Q: The target is a SUF system NifU family Fe-S cluster assembly protein from Spirochaetales.

Target sequence: MQIEQLYREVVLSHNKAQKNRRHLANASVSEHGVNPSCGDDITLELEITSDHRIRDISFVGSGCAISQASASILADLVRGKSVLEAKELFDLFFQMIEGDEADPRLLEASVFSAMAHMPARIRCAVLGWRTLEKALAPYWNEERQEPR

Starting minibinder: MEALRRAVRVNRRRVARARRRVARMGTRPARRALRAGEVLLARAANVAEDAERRGEATEEDRAAVARIDELIDEVIREELRRAKRRFRRRHQ

Backbone model:
Amino acid sequence: MQIEQLYREVVLSHNKAQKNRRHLANASVSEHGVNPSCGDDITLELEITSDHRIRDISFVGSGCAISQASASILADLVRGKSVLEAKELFDLFFQMIEGDEADPRLLEASVFSAMAHMPARIRCAVLGWRTLEKALAPYWNEERQEPR
Amino acid sequence: MEALRRAVRVNRRRVARARRRVARMGTRPARRALRAGEVLLARAANVAEDAERRGEATEEDRAAVARIDELIDEVIREELRRAKRRFRRRHQ
């Protein structure tokens, strides 16, 4: 099967795209993420509305093709979603990286499913998602204060 | 830009037809092929939507969508053909 070849085309397309490589005019959160092993260095910017939706998200920085594509895919996936919907996608992504079949809601992020067995590649693929976790921690930690 | 929109519409219909066939067969290779087609369609749609937002399609946009169209046609057809042959063997 040549599915890995197809997924590589998605990564290359995101590496060329500029849609998500920008600064936001009205960022409410800016979060820095680094992967020292590969020299990856990105910053996510998010505009989060008062009703806890991600109105816009972008990234800037440098890194390998995988970390850059993963950040670009992440931006496309969570833009317009609530912070809780982003949490669901985050959990699904890491389930996939741990070896589960990719949930259809992951869309283009499914291209990283083959990396579950490649520890160095995993570090690159998860950097954007770990940075998102830090950026949204205030909102996700509030969720843990469950109603009775 | 009309060419990009048309390519995405054609691919959407192609994937929808593939989904109906996969529902009848249910094999793992057929589900994998459908999944890959859906990922490629999402990429192509995203490229076309961004070109529309910018008000112009670049040569890079056209090349990306044309490449994706080629991949959807080749791989989904080939994988569904293989899945169909396996399905028929089980029911002989």
């Amino acid at each position: 099967m040549q599915i890995e070849q197809l997924y590589r085309e998605v990564v290359l397309s995101h590496n060329k795209a500029q849609k998500n490589r920008r600064h936001l005019a009205n960022a409410s959160v800016s979060e820095h993420g680094v992967n020292p092993s590969c020299g990856d260095d990105i910053t996510l910017e998010l505009e989060i509305t008062s009703d806890h939706r991600i109105r816009d998200i972008s990234f800037v920085g440098s890194g390998c093709a995988i970390s850059q594509a993963s950040a670009s895919i992440l931006a496309d996936l969570v833009r317009g979603k609530s912070v809780l919907e982003a949490k669901e996608l985050f959990d699904l992504f890491f389930q996939m990286i741990e070896g589960d079949e990719a949930d259809p809601r992951l869309l283009e992020a499914s291209v990283f499913s083959a990396m579950a067995h490649m520890p160095a590649r995993i570090r690159c693929a998860v950097l954007g998602w770990r940075t998102l976790e830090k950026a949204l921690a205030p909102y996700w930690n509030e969720e843990r204060q469950e109603p009775r | 830009m009309e060419a990009l929109r048309r390519a995405v519409r054609v691919n959407r219909r192609r994937v929808a037809r593939a989904r109906r066939r996969v529902a009848r067969m249910g094999t793992r290779p057929a589900r994998r092929a459908l999944r890959a087609g859906e990922v490629l369609l999402a990429r192509a749609a995203n490229v076309a939507e961004d070109a529309e937002r910018r008000g112009e399609a670049t040569e890079e946009d056209r090349a990306a969508v044309a490449r994706i169209d080629e991949l959807i046609d080749e791989v989904i057809r080939e994988e569904l053909r293989r899945a169909k042959r396996r399905f028929r063997r089980r029911h002989q």

A: The structures are computed, so every effect on binding is a prediction rather than a measurement.

Q: Do A42→R and N46→R together make the binder stick better to the target?

A: No, predicted binding is far worse, and the mutant has no reliable placement. On binder helix 2, A42 grazes target E108 and N46 hydrogen-bonds to target D76. Arginine might seem to suit those acids, but two long side chains may crowd the site. The starting design remains the parent sequence, the best so far.

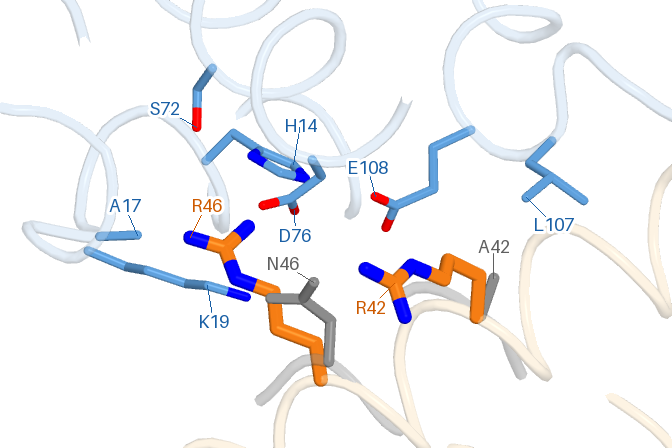
A42→R and N46→R near target D76 and E108, with old side chains gray, new ones orange and target residues blue. Dashes in these pictures mark polar contacts in a single prediction; the text goes by what most predictions agree on, which may be fewer bonds.

Q: Is A36→M good or bad for binding?

A: Very bad, by prediction. Binder A36, on helix 2, rests against target I3 and Y7, and with methionine the complex becomes uncertain. The longer side chain may lack room in this sequence.

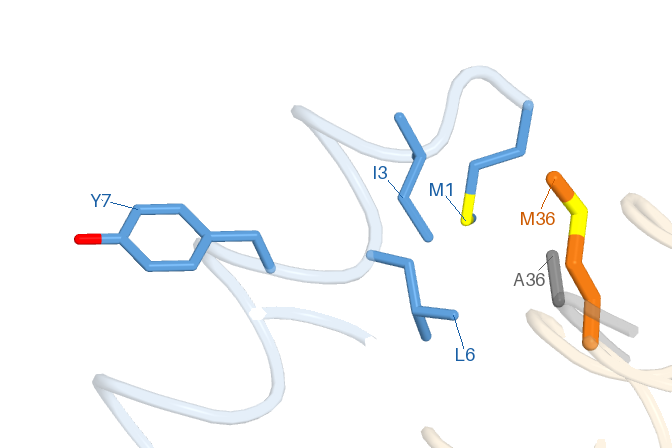
A36→M near target I3, L6 and Y7.

Q: Is the effect of E79→R on affinity positive, negative or null?

A: Strongly negative in the model, with no convincing bound arrangement. Binder E79, on helix 3, has no lasting contact with the target, so contacts do not explain this. Reversing its charge could disturb the already arginine-rich binder.

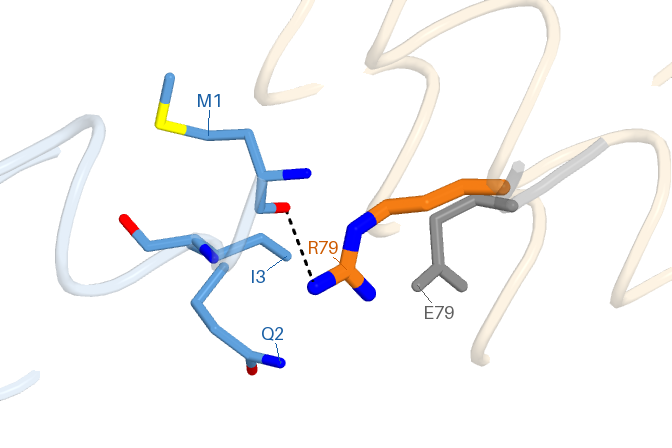
E79→R near target M1, Q2 and I3.

Q: How does pairing R67→A with E79→R alter recognition of the target?

A: Predicted recognition worsens greatly, and the binder's position is unresolved. Alanine cannot make the salt bridge from R67, on binder helix 3, to target E9. But E79→R is very damaging alone, so the cost of losing that bridge is unknown.

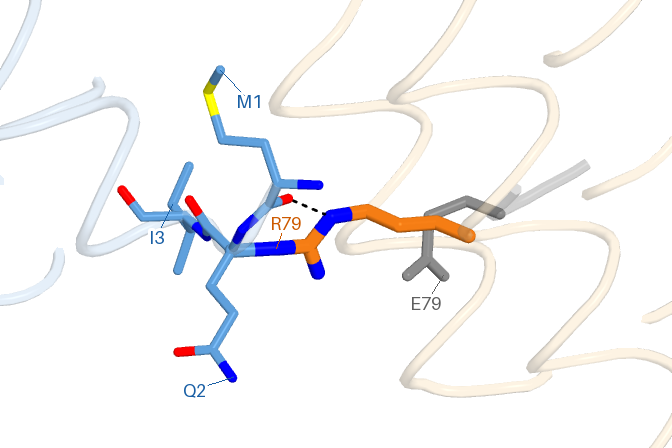
E79→R with target M1, Q2 and I3.

Q: Is the A64→Q mutant worse at binding than the parent sequence?

A: No, it is predicted to be better. Binder A64, on helix 3, only brushes target S13, while glutamine lies against it and forms a hydrogen bond. The added reach and an amide suited to serine's hydroxyl likely explain the gain. This mutant becomes the parent sequence.

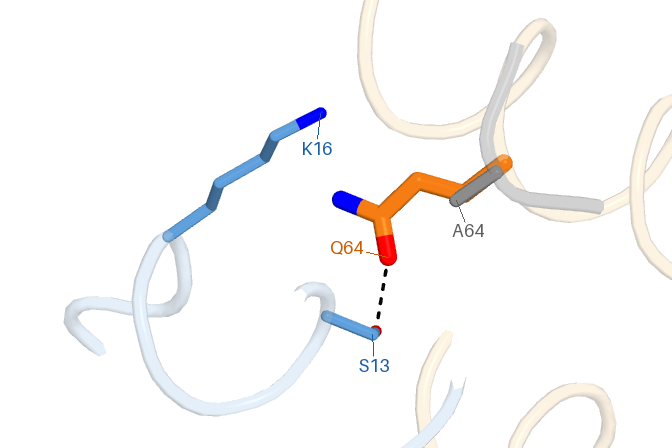
A64→Q near target S13 and K16.

Q: How do R67→H and E78→Y change affinity?

A: They probably lower it a great deal, and no dependable complex emerges. Binder R67 pairs with target E9, though it also sits near the positive target K16. Histidine, shorter and mostly neutral, is a poor replacement in that salt bridge. Binder E78, also on helix 3, skims target M1, and either substitution could be responsible.

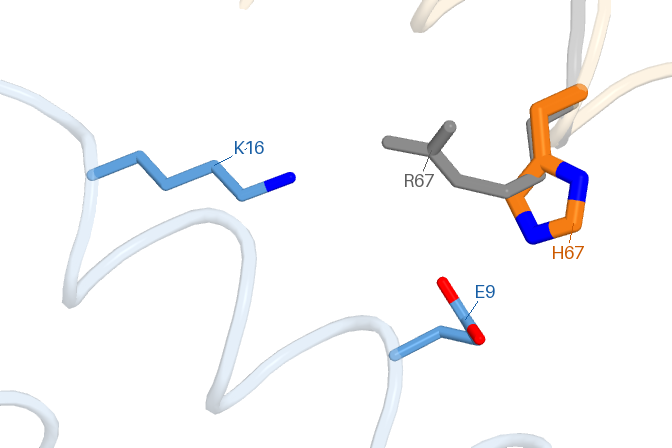
R67→H, laid onto the earlier design's pose, with target E9 and K16.

Q: Do A42→S and E60→D help the binder hold the target?

A: No, modelled binding is much worse. Serine at binder position 42 grazes target E108 as alanine does, while the shorter aspartate on helix 3 loses E60's salt bridge to target K16. Binder N46 trades hydrogen bonds with target K19 and D76 for one with E108. Binder V39 gains contact with that glutamate, and binder Q64 sits less snugly against target S13. The two substitutions' shares cannot be separated.

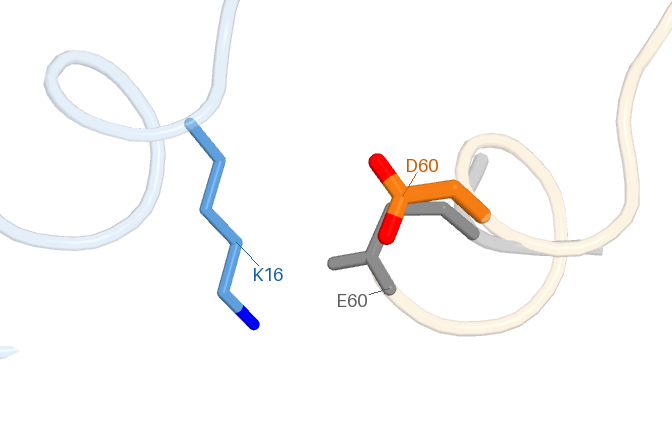
E60→D beside target K16.

Q: Good or bad for binding: A42→G with V47→S?

A: Predicted to be very bad, leaving the docking uncertain. On binder helix 2, A42 and V47 make only glancing contact with target E108 and S13, respectively. Glycine and serine both shed nonpolar surface and favor helices poorly, so the helix itself may suffer.

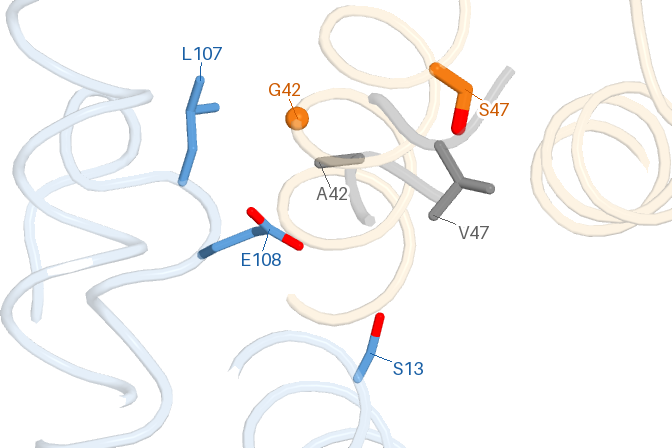
A42→G and V47→S near target S13, L107 and E108.

Q: Is the effect of V39→A with I76→M positive, negative or null?

A: Positive for predicted affinity. Binder V39, on helix 2, leans on target Y7, whereas alanine lightly meets target V10, L107, E108, S110 and V111. Binder position 76, on helix 3, makes no regular target contact either way. Binder R28 and R31 gain interactions with target E101, and binder R35 with target P104, while binder N46 loses its hydrogen bond to target K19.

The smaller residue may let helix 2 settle differently, but neither substitution is tested alone. Both join Q64 in the new parent sequence.

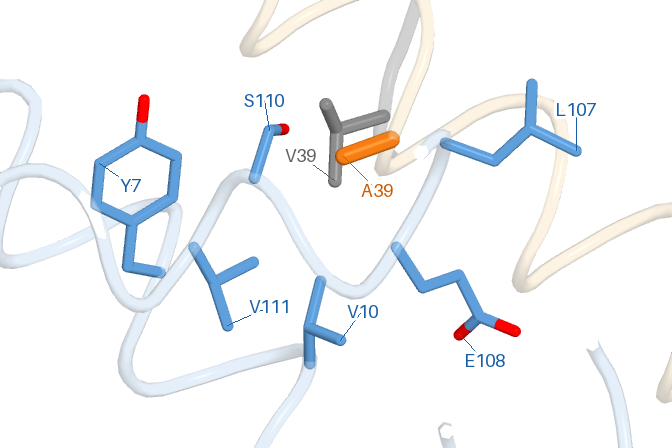
V39→A among target Y7, V10, L107, E108, S110 and V111.

Q: How does A42→S alone alter recognition?

A: Predicted recognition worsens. Binder A42 now sits against target E108, and serine does too, so the contacts offer no explanation. Alanine's small nonpolar side chain and preference for helices may both matter, which would fit the arginine and glycine mutants too.

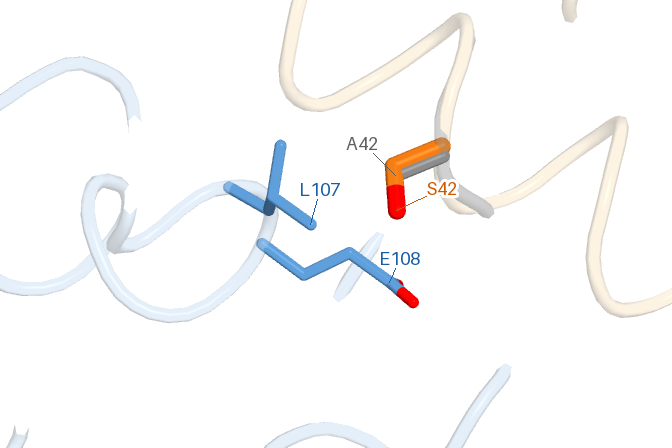
A42→S beside target L107 and E108.

Q: Is A36→M, on this parent sequence, worse at binding?

A: No, it is predicted to be about equivalent. Methionine keeps contact with target I3 and exchanges Y7 for L6, S110 and V111. Meanwhile, binder A42 eases off target E108 and binder D50 off target K19. The same substitution is very costly in the starting design, so context matters. Perhaps alanine at binder position 39, a helical turn away, makes room, though the backgrounds also differ at 64 and 76. The parent sequence keeps A36.

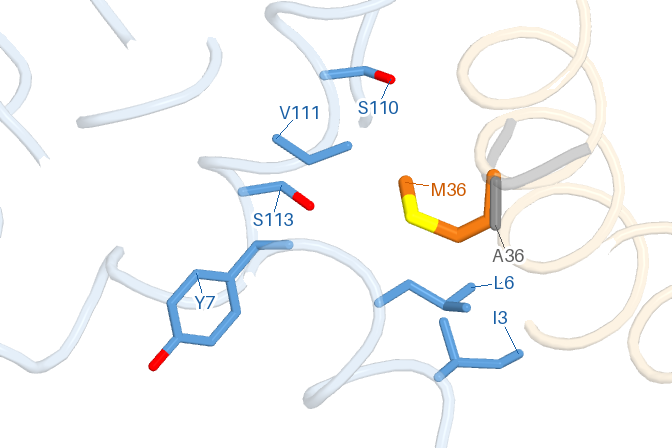
A36→M among target I3, L6, Y7, S110 and V111.

Q: How do L40→T and R67→Y change affinity?

A: They probably lower it sharply, and the model cannot place the binder with any assurance. Binder L40, on helix 2, makes hydrophobic contact with target L6, and binder R67 bridges to target E9. Threonine is smaller and more polar, and tyrosine lacks the positive charge, so either could hurt.

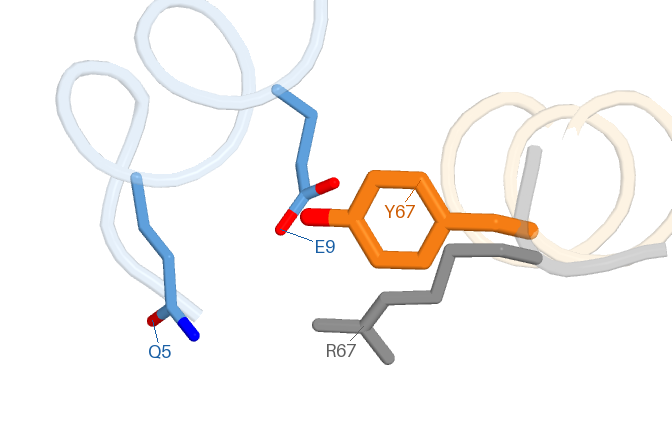
R67→Y, laid onto the earlier design's pose, with target Q5 and E9.

Q: Does R32→K make the binder stick better?

A: No, predicted binding stays roughly where it is. Both positive side chains, on binder helix 2, only skim target I3 and Y7. Binder R28 nestles less against target E101, binder L71 eases off target M1, and binder E60 loses its bridge to target K16, all at no evident cost. The parent sequence stands.

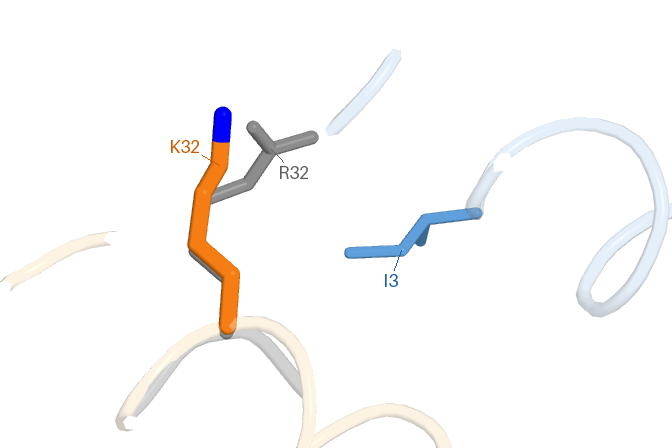
R32→K beside target I3.

Q: Is R32→K with A63→E good or bad for binding?

A: Neither, according to the prediction. The lysine again skims target I3 and Y7, and binder R28 and E60 loosen as before. Binder position 63, on helix 3, does not engage the target as alanine or glutamate, which may be why it tolerates a charge. Neither substitution is kept.

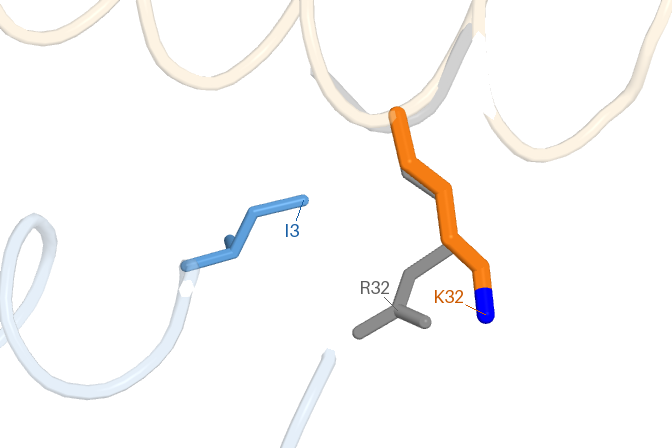
R32→K with target I3.

Q: Is the effect of E78→K on affinity positive, negative or null?

A: Essentially null in the model. Glutamate and lysine at binder position 78 both just brush target M1, so charge seems to matter little here, unlike at neighboring position 79. The parent sequence retains E78.

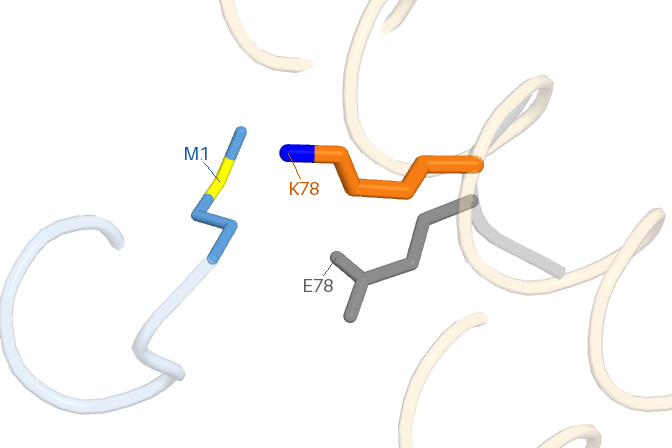
E78→K beside target M1.

Q: How do R28→G and V47→T alter recognition?

A: Predicted recognition worsens greatly. Binder R28, on helix 2, lies along target E101 and forms a salt bridge with it. Glycine does neither, although binder R31 gains contact with that glutamate. Threonine at binder position 47 loses valine's faint contact with target S13. The lost bridge, a floppier helix or the loss of valine could each contribute.

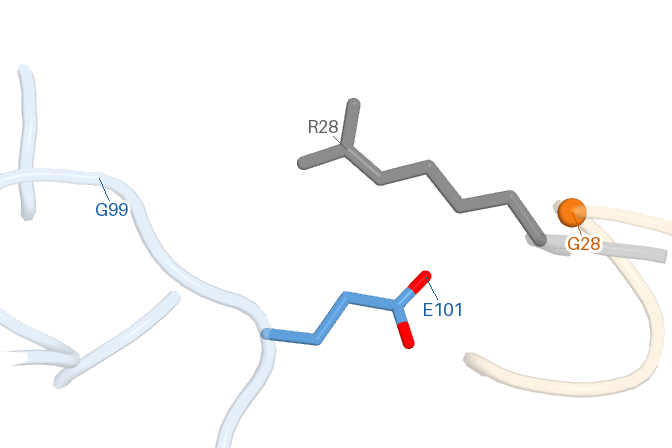
R28→G near target G99 and E101.

Q: Is the mutant with D50→Q and E60→W worse at binding than the parent sequence?

A: Yes, it is predicted to be far worse, with no trustworthy complex. D50, on binder helix 2, rests against target K19, and binder E60 bridges to target K16. Each contact lapses harmlessly in other mutants, so removing both negative charges near these lysines, or adding tryptophan's bulk, may be the trouble.

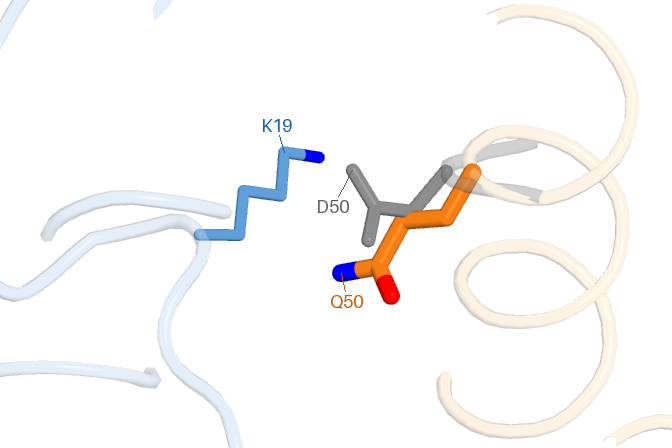
D50→Q beside target K19.

Q: Which design comes out best overall?

A: The one carrying V39→A, A64→Q and I76→M. It is predicted to bind better than the starting design, with a confidently modelled interface.

Final sequence: MEALRRAVRVNRRRVARARRRVARMGTRPARRALRAGEALLARAANVAEDAERRGEATEEDRAQVARIDELIDEVMREELRRAKRRFRRRHQ

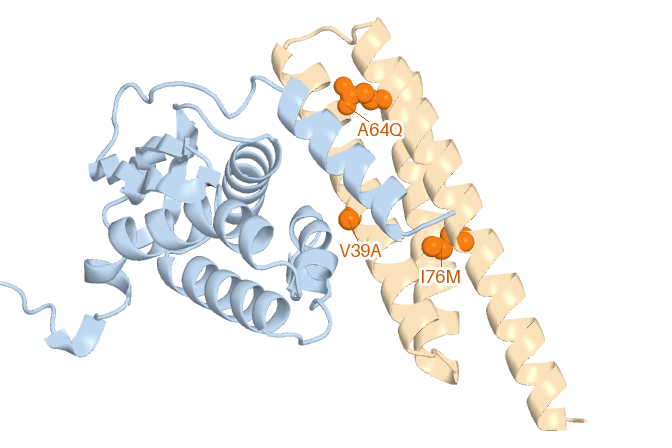
The final complex, with the target pale blue, the binder pale orange and side chains that differ from the start as orange spheres.

Q: What does this target want from a binder?

A: The predictions favor a nonpolar patch bordered by matching charges, presented on helices 2 and 3. Binder A36 meets target I3 and Y7, while binder L40, L71 and V75 cover target L6. Alanine is preferred at binder position 42, and also suits 39 when accompanied by M76.

The target's acids take arginines: binder R28 and R31 at E101, R43 at E108, and R67 at E9. The target's lysines face acids: binder E60 at K16 and D50 at K19. Binder R35 lies against the target loop at A102 and the adjoining P104. Among hydrogen bonds, binder R43 reaches target H14 and binder N46 target E108, but glutamine at binder position 64, bonding to target S13, is the only gain traced to a single substitution.

The predictions argue against serine at binder position 42, arginine at 79, and methionine at 36 in the starting background. Replacing binder R28, L40, N46, V47, D50, E60 or R67 also looks risky, though each is changed only alongside another residue. Binder positions 32, 63 and 78 tolerate the charged substitutions tried, with no predicted gain.